Client: An exposed valine sits among the strands of my target, a carboxypeptidase regulatory-like domain-containing protein from Lacihabitans.

The target sequence is: MNTKMKAKLLFVILSFFFLNCEKSDVAALGVIQGKVTVGPLCGTVPAGLDPNRDNPCGLSDADLNAIYGDYKVVVSPTISSDKVTAKEKVLDKSGAFVFEIPTGEYRVQVLKKDGSAIVAASEKNILTKTINLSQNQVVEVSLYVEKTIK

My starting minibinder is: DSKEEAKQLLFEFARFFARFVNKYYKRKGDPDIMAKFNSLLFKFVSDYQNGRISFDDIFDYFEESAKGFSPEEKKLLKKFLREYRRRLKKR

Backbone model:
Amino acid sequence: MNTKMKAKLLFVILSFFFLNCEKSDVAALGVIQGKVTVGPLCGTVPAGLDPNRDNPCGLSDADLNAIYGDYKVVVSPTISSDKVTAKEKVLDKSGAFVFEIPTGEYRVQVLKKDGSAIVAASEKNILTKTINLSQNQVVEVSLYVEKTIK
Amino acid sequence: DSKEEAKQLLFEFARFFARFVNKYYKRKGDPDIMAKFNSLLFKFVSDYQNGRISFDDIFDYFEESAKGFSPEEKKLLKKFLREYRRRLKKR
């Protein structure tokens, strides 16, 4: 391999590297934020109360963190891509989450923390939402897991 | 237009907030502080998108919303707000 071919190959590789570092390679981003509510947690909860905010069942912070910590929120692209990987968070007592991610179509799901589906059938469950995330958008997603500990 | 500017401001704030909270979590890992800050963001975004608050009130909003925070948590919030204010000056 002569010196001119080696120099041209190195120059092409360097040019490709610089093109990949240009502003056009910066992913357009959005924010997905929201909250999972796990409730009612006890038998009867008056209308208008928020399990996360009001704690109508009188549970300790440790109990609430343990209950919520059985679940995770997962944000995954609906079309597989090497450039975007799924994001996840095991929940805390707030149920709140926030992800900064590239634009695209995403499935936002609540699952058990081991990744298995929540199998309890309930019309109150809101376990999955599909959203389209546009550049500079902040999308709010609210999910609900029906759970009674009694 | 002013609607696009408001949308851009919310995005930039939410992104900055998320990055600040994530950086703190990597260093300290305190789940109770994480919960409080993530709840603050959720409440702010809801209030802002429903027109209950504007960015003119953002600093007072977060200070008022954090009245129940410990001194250490208030100190962290003040650090966040100071860094955000500094970022706004660079624009």
């Amino acid at each position: 391999m002569n010196t001119k071919m080696k120099a041209k190959l190195l120059f092409v590789i360097l040019s490709f590297f610089f093109l990949n570092c240009e502003k056009s390679d910066v992913a357009a981003l959005g924010v997905i934020q929201g909250k999972v509510t796990v409730g009612p947690l006890c038998g009867t909860v008056p209308a208008g109360l928020d399990p996360n905010r009001d704690n109508p069942c009188g549970l300790s912070d440790a109990d609430l963190n343990a209950i919520y910590g059985d679940y995770k929120v997962v944000v995954s692209p609906t079309i597989s891509s090497d450039k975007v990987t799924a994001k996840e968070k095991v929940l805390d007592k707030s149920g709140a989450f926030v992800f900064e991610i590239p634009t695209g179509e995403y499935r936002v799901q609540v699952l058990k923390k081991d990744g298995s589906a929540i199998v309890a059938a309930s019309e109150k469950n809101i376990l999955t939402k599909t959203i389209n995330l546009s550049q500079n958008q902040v999308v709010e997603v609210s999910l609900y897991v029906e759970k009674t500990i009694k | 237009d002013s609607k696009e500017e408001a949308k851009q401001l919310l995005f930039e704030f939410a992104r900055f907030f998320a990055r600040f909270v994530n950086k703190y979590y990597k260093r300290k890992g305190d789940p109770d502080i994480m919960a409080k800050f993530n709840s603050l963001l959720f409440k702010f975004v809801s209030d802002y998108q429903n027109g209950r608050i504007s960015f003119d009130d953002i600093f007072d909003y977060f200070e008022e919303s954090a009245k129940g925070f410990s001194p250490e948590e208030k100190k962290l919030l003040k650090k966040f707000l100071r860094e955000y204010r500094r970022r706004l000056k660079k624009r």

Consultant: That valine is target V98, on the surface facing the binder's first two helices. Every structure and outcome we discuss comes from computation, not measurement.

Client: Take the starting design as our template, the best so far. How would a Q8E/K90R variant compare?

Consultant: Its predicted affinity is far lower, with no reliable bound structure. Binder Q8 in helix 1 hydrogen-bonds to target N136, while K90 in helix 4 makes no lasting contact. Glutamate cannot donate that bond as glutamine can, a possible cause, though neither mutation is isolated.

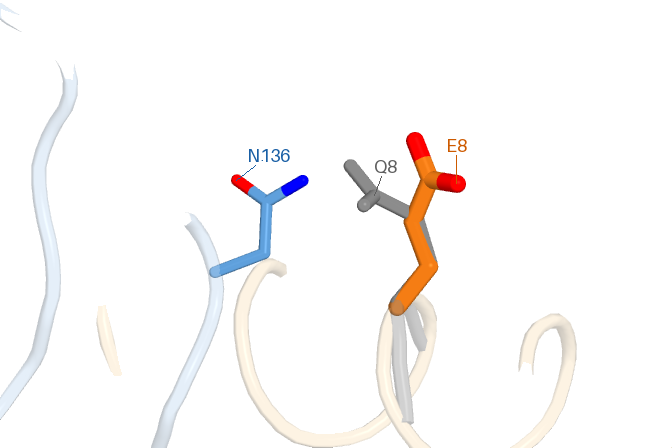
Q8E beside target N136, overlaid on the template's pose, with the old side chain gray, the new orange and target residues blue. Here and below, any dashes link polar atoms that lie close in one sampled model; only those that persist from model to model count as bonds in the text.

Client: Could F11R weaken the interaction?

Consultant: Yes, it is predicted to weaken it greatly. Binder F11 in helix 1 rests against target L29, G30, V31 and N136. The variant finds no convincing placement, perhaps because a charge suits this largely nonpolar patch poorly.

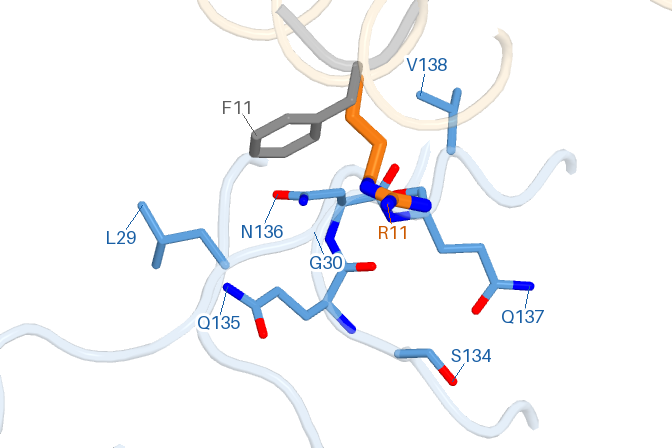
F11R overlaid on the template's pose, near target L29, G30, N136 and V138.

Client: What happens with F11V/A14K?

Consultant: Modelled binding gets much weaker, and the placement becomes uncertain. Binder A14 sits against target V31 and V138, where a long, charged lysine may not fit, but the ring at 11 disappears simultaneously.

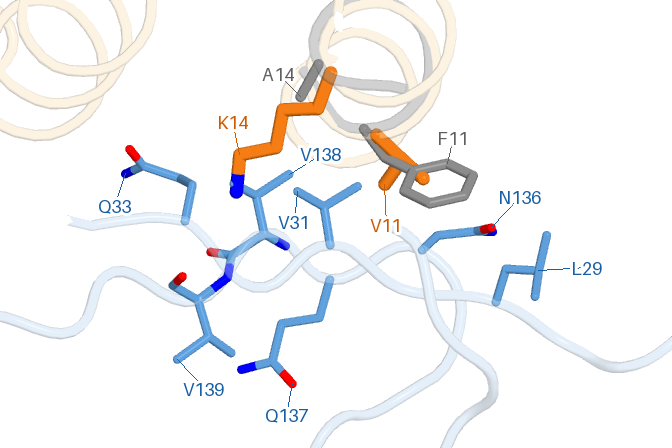
F11V/A14K overlaid on the template's pose, near target L29, V31, N136 and V138.

Client: Assume P31I/D32N is introduced. Is binding predicted to drop?

Consultant: No, it is predicted to rise sharply, making this the template. In helix 2, P31 only grazes target D92, whereas I31 lies against both D92 and N65. Binder N32 keeps the aspartate's hydrogen bond to target N65. Extra packing and less negative charge near target aspartates could both help.

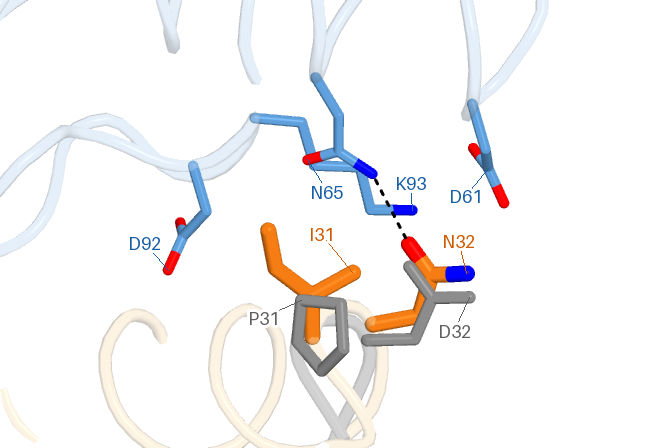
P31I/D32N with target D61, N65, D92 and K93.

Client: Consider F11Y/F42L. Does it raise, lower or preserve binding?

Consultant: It lowers predicted binding severely, leaving no dependable complex. Binder F42 in helix 2 starts out covering target G34, K35 and E140. Leucine may cover too little, or tyrosine's hydroxyl may be unwelcome at 11.

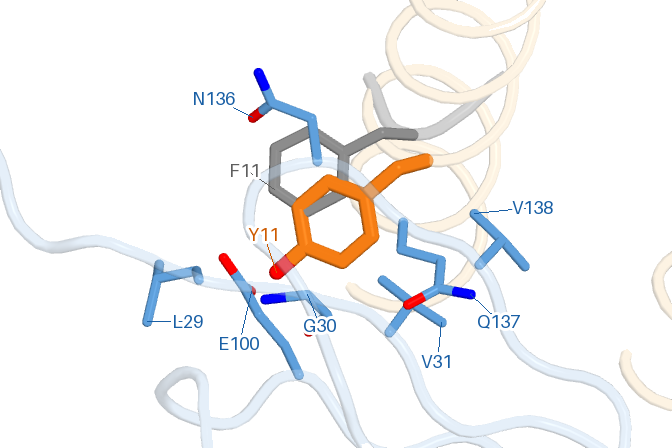
F11Y overlaid on the template's pose, near target L29, G30, V31 and N136.

Client: Is L10I/F11H/V45W a better binder than the template?

Consultant: No, it is predicted to be far poorer. Binder L10 and V45 both touch target V138. Tryptophan could crowd that spot, and histidine makes position 11 more polar, but without a trustworthy structure the cause stays open.

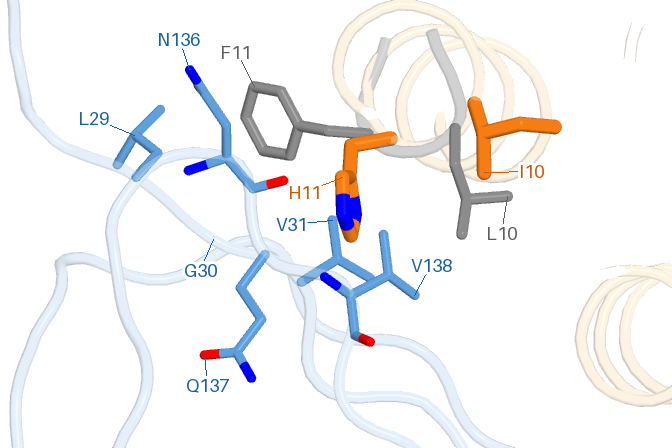
L10I/F11H overlaid on the template's pose, near target L29, V31, N136 and V138.

Client: Imagine changing only R15D/Q49E. How would affinity compare?

Consultant: Computed affinity is far lower, with no settled binding mode. Binder R15 forms a salt bridge with target E100, which aspartate would probably repel. Binder Q49 hydrogen-bonds to the backbone of target V138, and glutamate may lose that too.

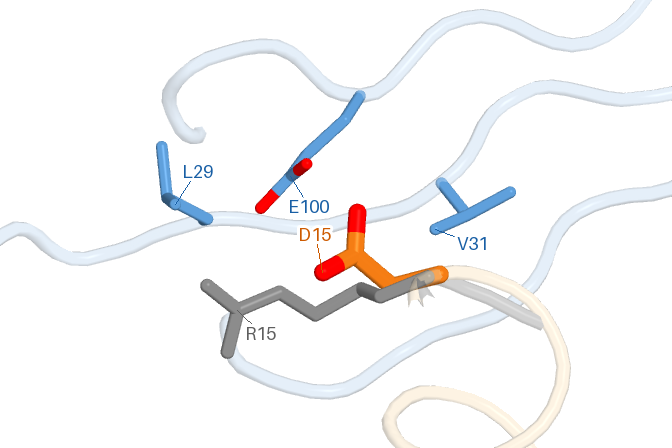
R15D overlaid on the template's pose, near target L29, V31 and E100.

Client: Could Q8E/F11W/R15P weaken the interaction?

Consultant: Yes, a large loss is predicted, and no clear complex forms. These mutations alter helix 1's contacts with target N136, the V31 patch and E100. Proline may also distort the helix, though no single mutation can be blamed.

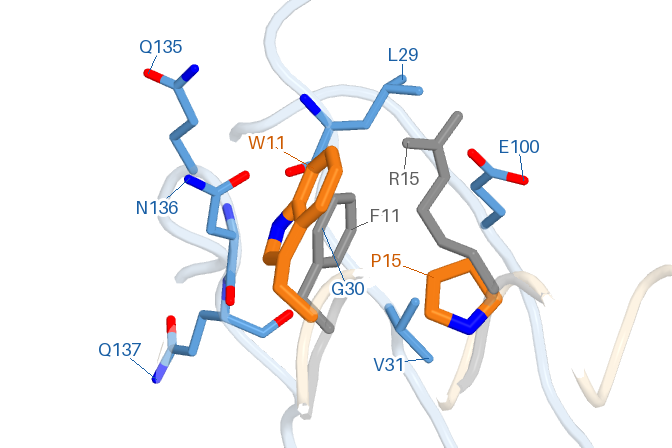
F11W/R15P overlaid on the template's pose, near target L29, V31, E100 and N136.

Client: What happens if we go with A18V/A35V/F42M?

Consultant: Predicted binding gets much weaker, without a reliable placement. Binder A18 touches target V98, and binder A35 sits by target K93. Valine is bulkier and less suited to helices, while methionine gives up the flat ring at 42; any of these might matter.

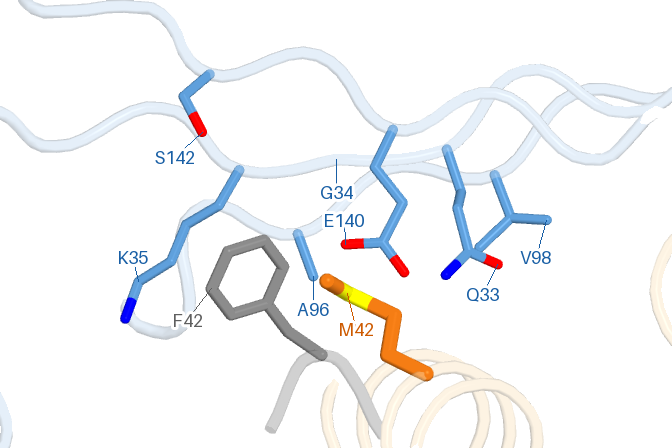
F42M with target Q33, G34, K35, A96, V98 and E140.

Client: Suppose we introduce L41Y. Does binding drop?

Consultant: No, it is predicted to rise, and this becomes the template. In helix 2, leucine touches only target V98. Tyrosine keeps that contact and adds packing and a hydrogen bond with target Q33, probably explaining the gain. Other contacts shift: binder F17 reaches target V98, while binder Q49 loses its backbone bond.

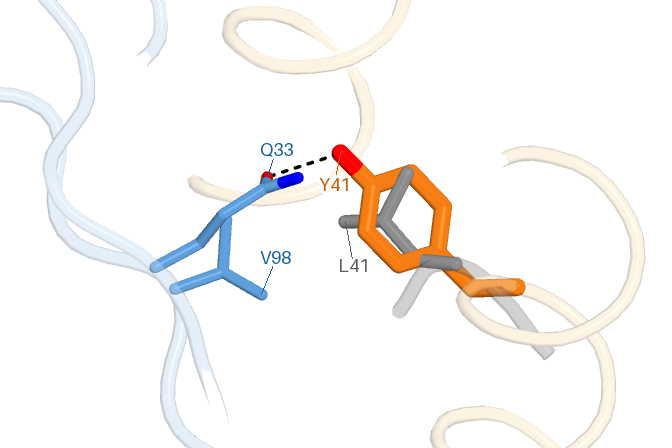
L41Y with target Q33 and V98.

Client: Does Y25E/N38Y/S39D raise, lower or preserve binding?

Consultant: It raises predicted binding, so all three join the template. Binder Y25 in helix 1 hydrogen-bonds to target K89 and D92; E25 instead forms a salt bridge with K89, despite D92's nearby negative charge. In helix 2, N38 touches only target A96, while Y38 also covers K89, F97 and V98 and hydrogen-bonds to K89. Binder S39 merely brushes target S94, whereas D39 pairs with target K35. The credit cannot be divided from this variant.

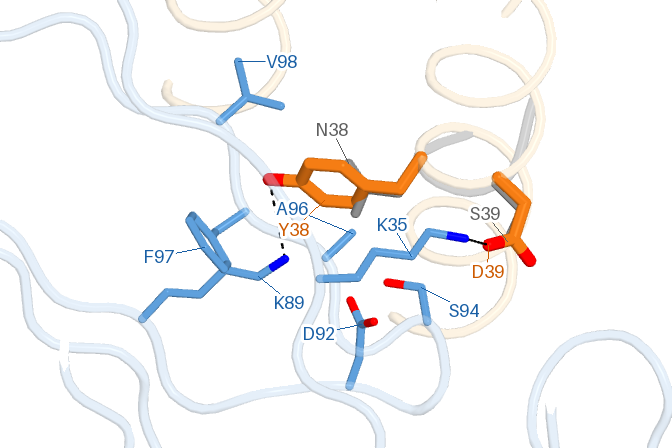
N38Y/S39D with target K35, K89, S94, A96, F97 and V98.

Client: Is the D39E version a better binder?

Consultant: No, they are predicted to be on par, so D39 stays. The longer glutamate loses the salt bridge to target K35 and just skims S94, suggesting that bridge contributes little.

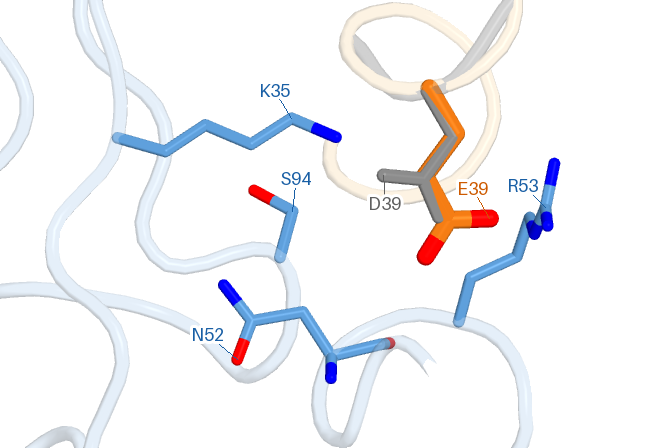
D39E with target K35, N52, R53 and S94.

Client: Picture the template with F11L/F42W. How does affinity compare?

Consultant: It is predicted to be lower. Binder L11 keeps target N136 and V138 but loses L29, G30 and V31. Binder W42, although larger, loses target A96 and V98, and binder Q8's hydrogen bond goes too. Reduced nonpolar packing may outweigh a new salt bridge from binder D39 to target K93.

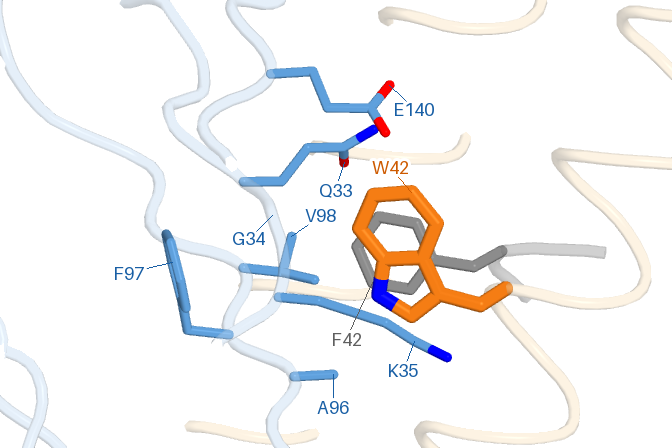
F42W with target Q33, G34, K35, A96, V98 and E140.

Client: Could F11A weaken the interaction?

Consultant: Unlikely; predicted binding stays similar, and the template keeps F11. Alanine retains only target N136, but binder R15 now lies against target L29 and V31, perhaps compensating. So the ring appears dispensable: F11R's loss more likely reflects what arginine brings, and suspicion in the previous variant shifts toward F42W.

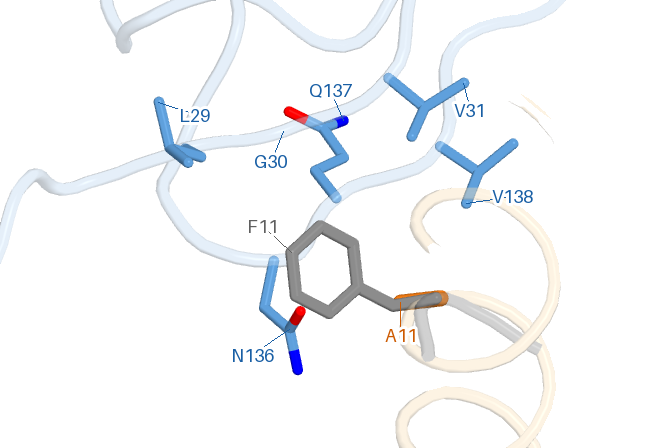
F11A with target L29, G30, V31, N136 and V138.

Client: What happens with R15L/R19S?

Consultant: Predicted binding is roughly unchanged, and the template stands. Both helix 1 salt bridges to target E100 vanish; L15 still leans on it, while S19 hardly reaches it. Exposed charge pairs often add little because water competes for them, which may apply here.

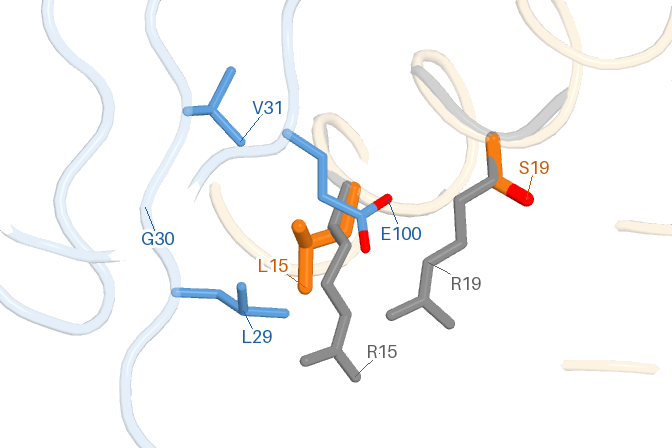
R15L/R19S with target L29, G30, V31 and E100.

Client: Assume R15W is introduced. Is a drop predicted?

Consultant: No, binding is predicted to stay level, so R15 remains. Tryptophan still rests against target E100 and replaces the salt bridge with a hydrogen bond, again suggesting that positive charge is optional here.

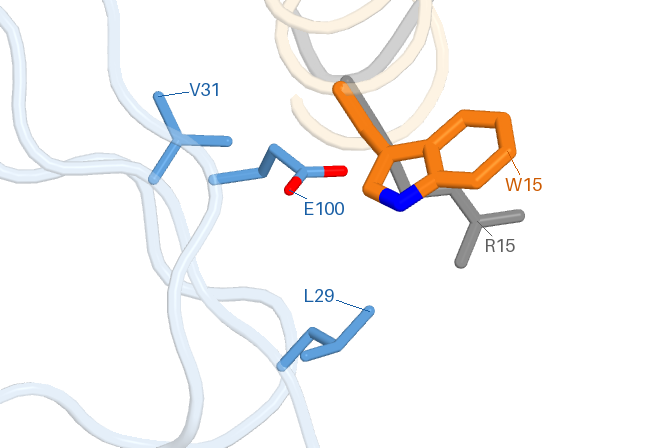
R15W with target L29, V31 and E100.

Client: Which design is best overall?

Consultant: The one carrying Y25E/P31I/D32N/N38Y/S39D/L41Y. It is predicted to bind far better than the start, with a confidently modelled interface.

Its sequence is: DSKEEAKQLLFEFARFFARFVNKYEKRKGDINIMAKFYDLYFKFVSDYQNGRISFDDIFDYFEESAKGFSPEEKKLLKKFLREYRRRLKKR

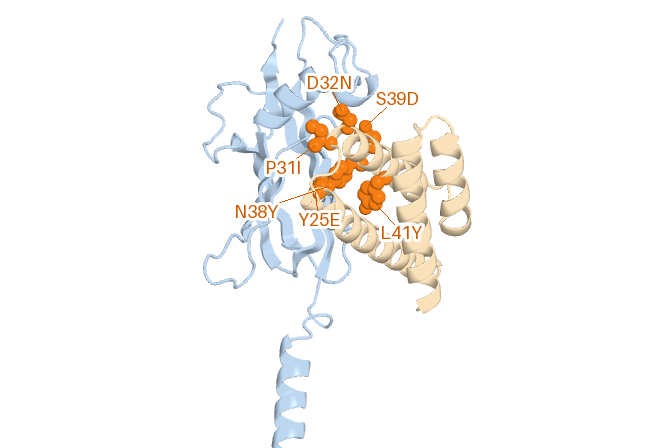
The final complex, with the target pale blue, the binder pale orange and side chains that differ from the start as orange spheres.

Client: So what does this target want from a binder?

Consultant: The predictions favor aromatic side chains on helix 2 covering the strands around target V98. Binder Y41, which also bonds to target Q33, has the clearest support; Y38 and F42 are supported only by combined mutations. They also favor nonpolar I31 with neutral, polar N32 beside target N65, and E25 and D39 as a group with Y38, though D39's salt bridge seems optional.

On helix 1, the cautious choice is glutamine at 8, small alanines at 14 and 18, and phenylalanine or alanine at 11. Position 15 accepts arginine, leucine or tryptophan against target E100.

The predictions argue against arginine at binder position 11. Less certainly, since these mutations come in combinations, they disfavor acids at 8, 15 and 49, proline at 15, extra bulk at 14, 18, 35 and 45, and replacing F42.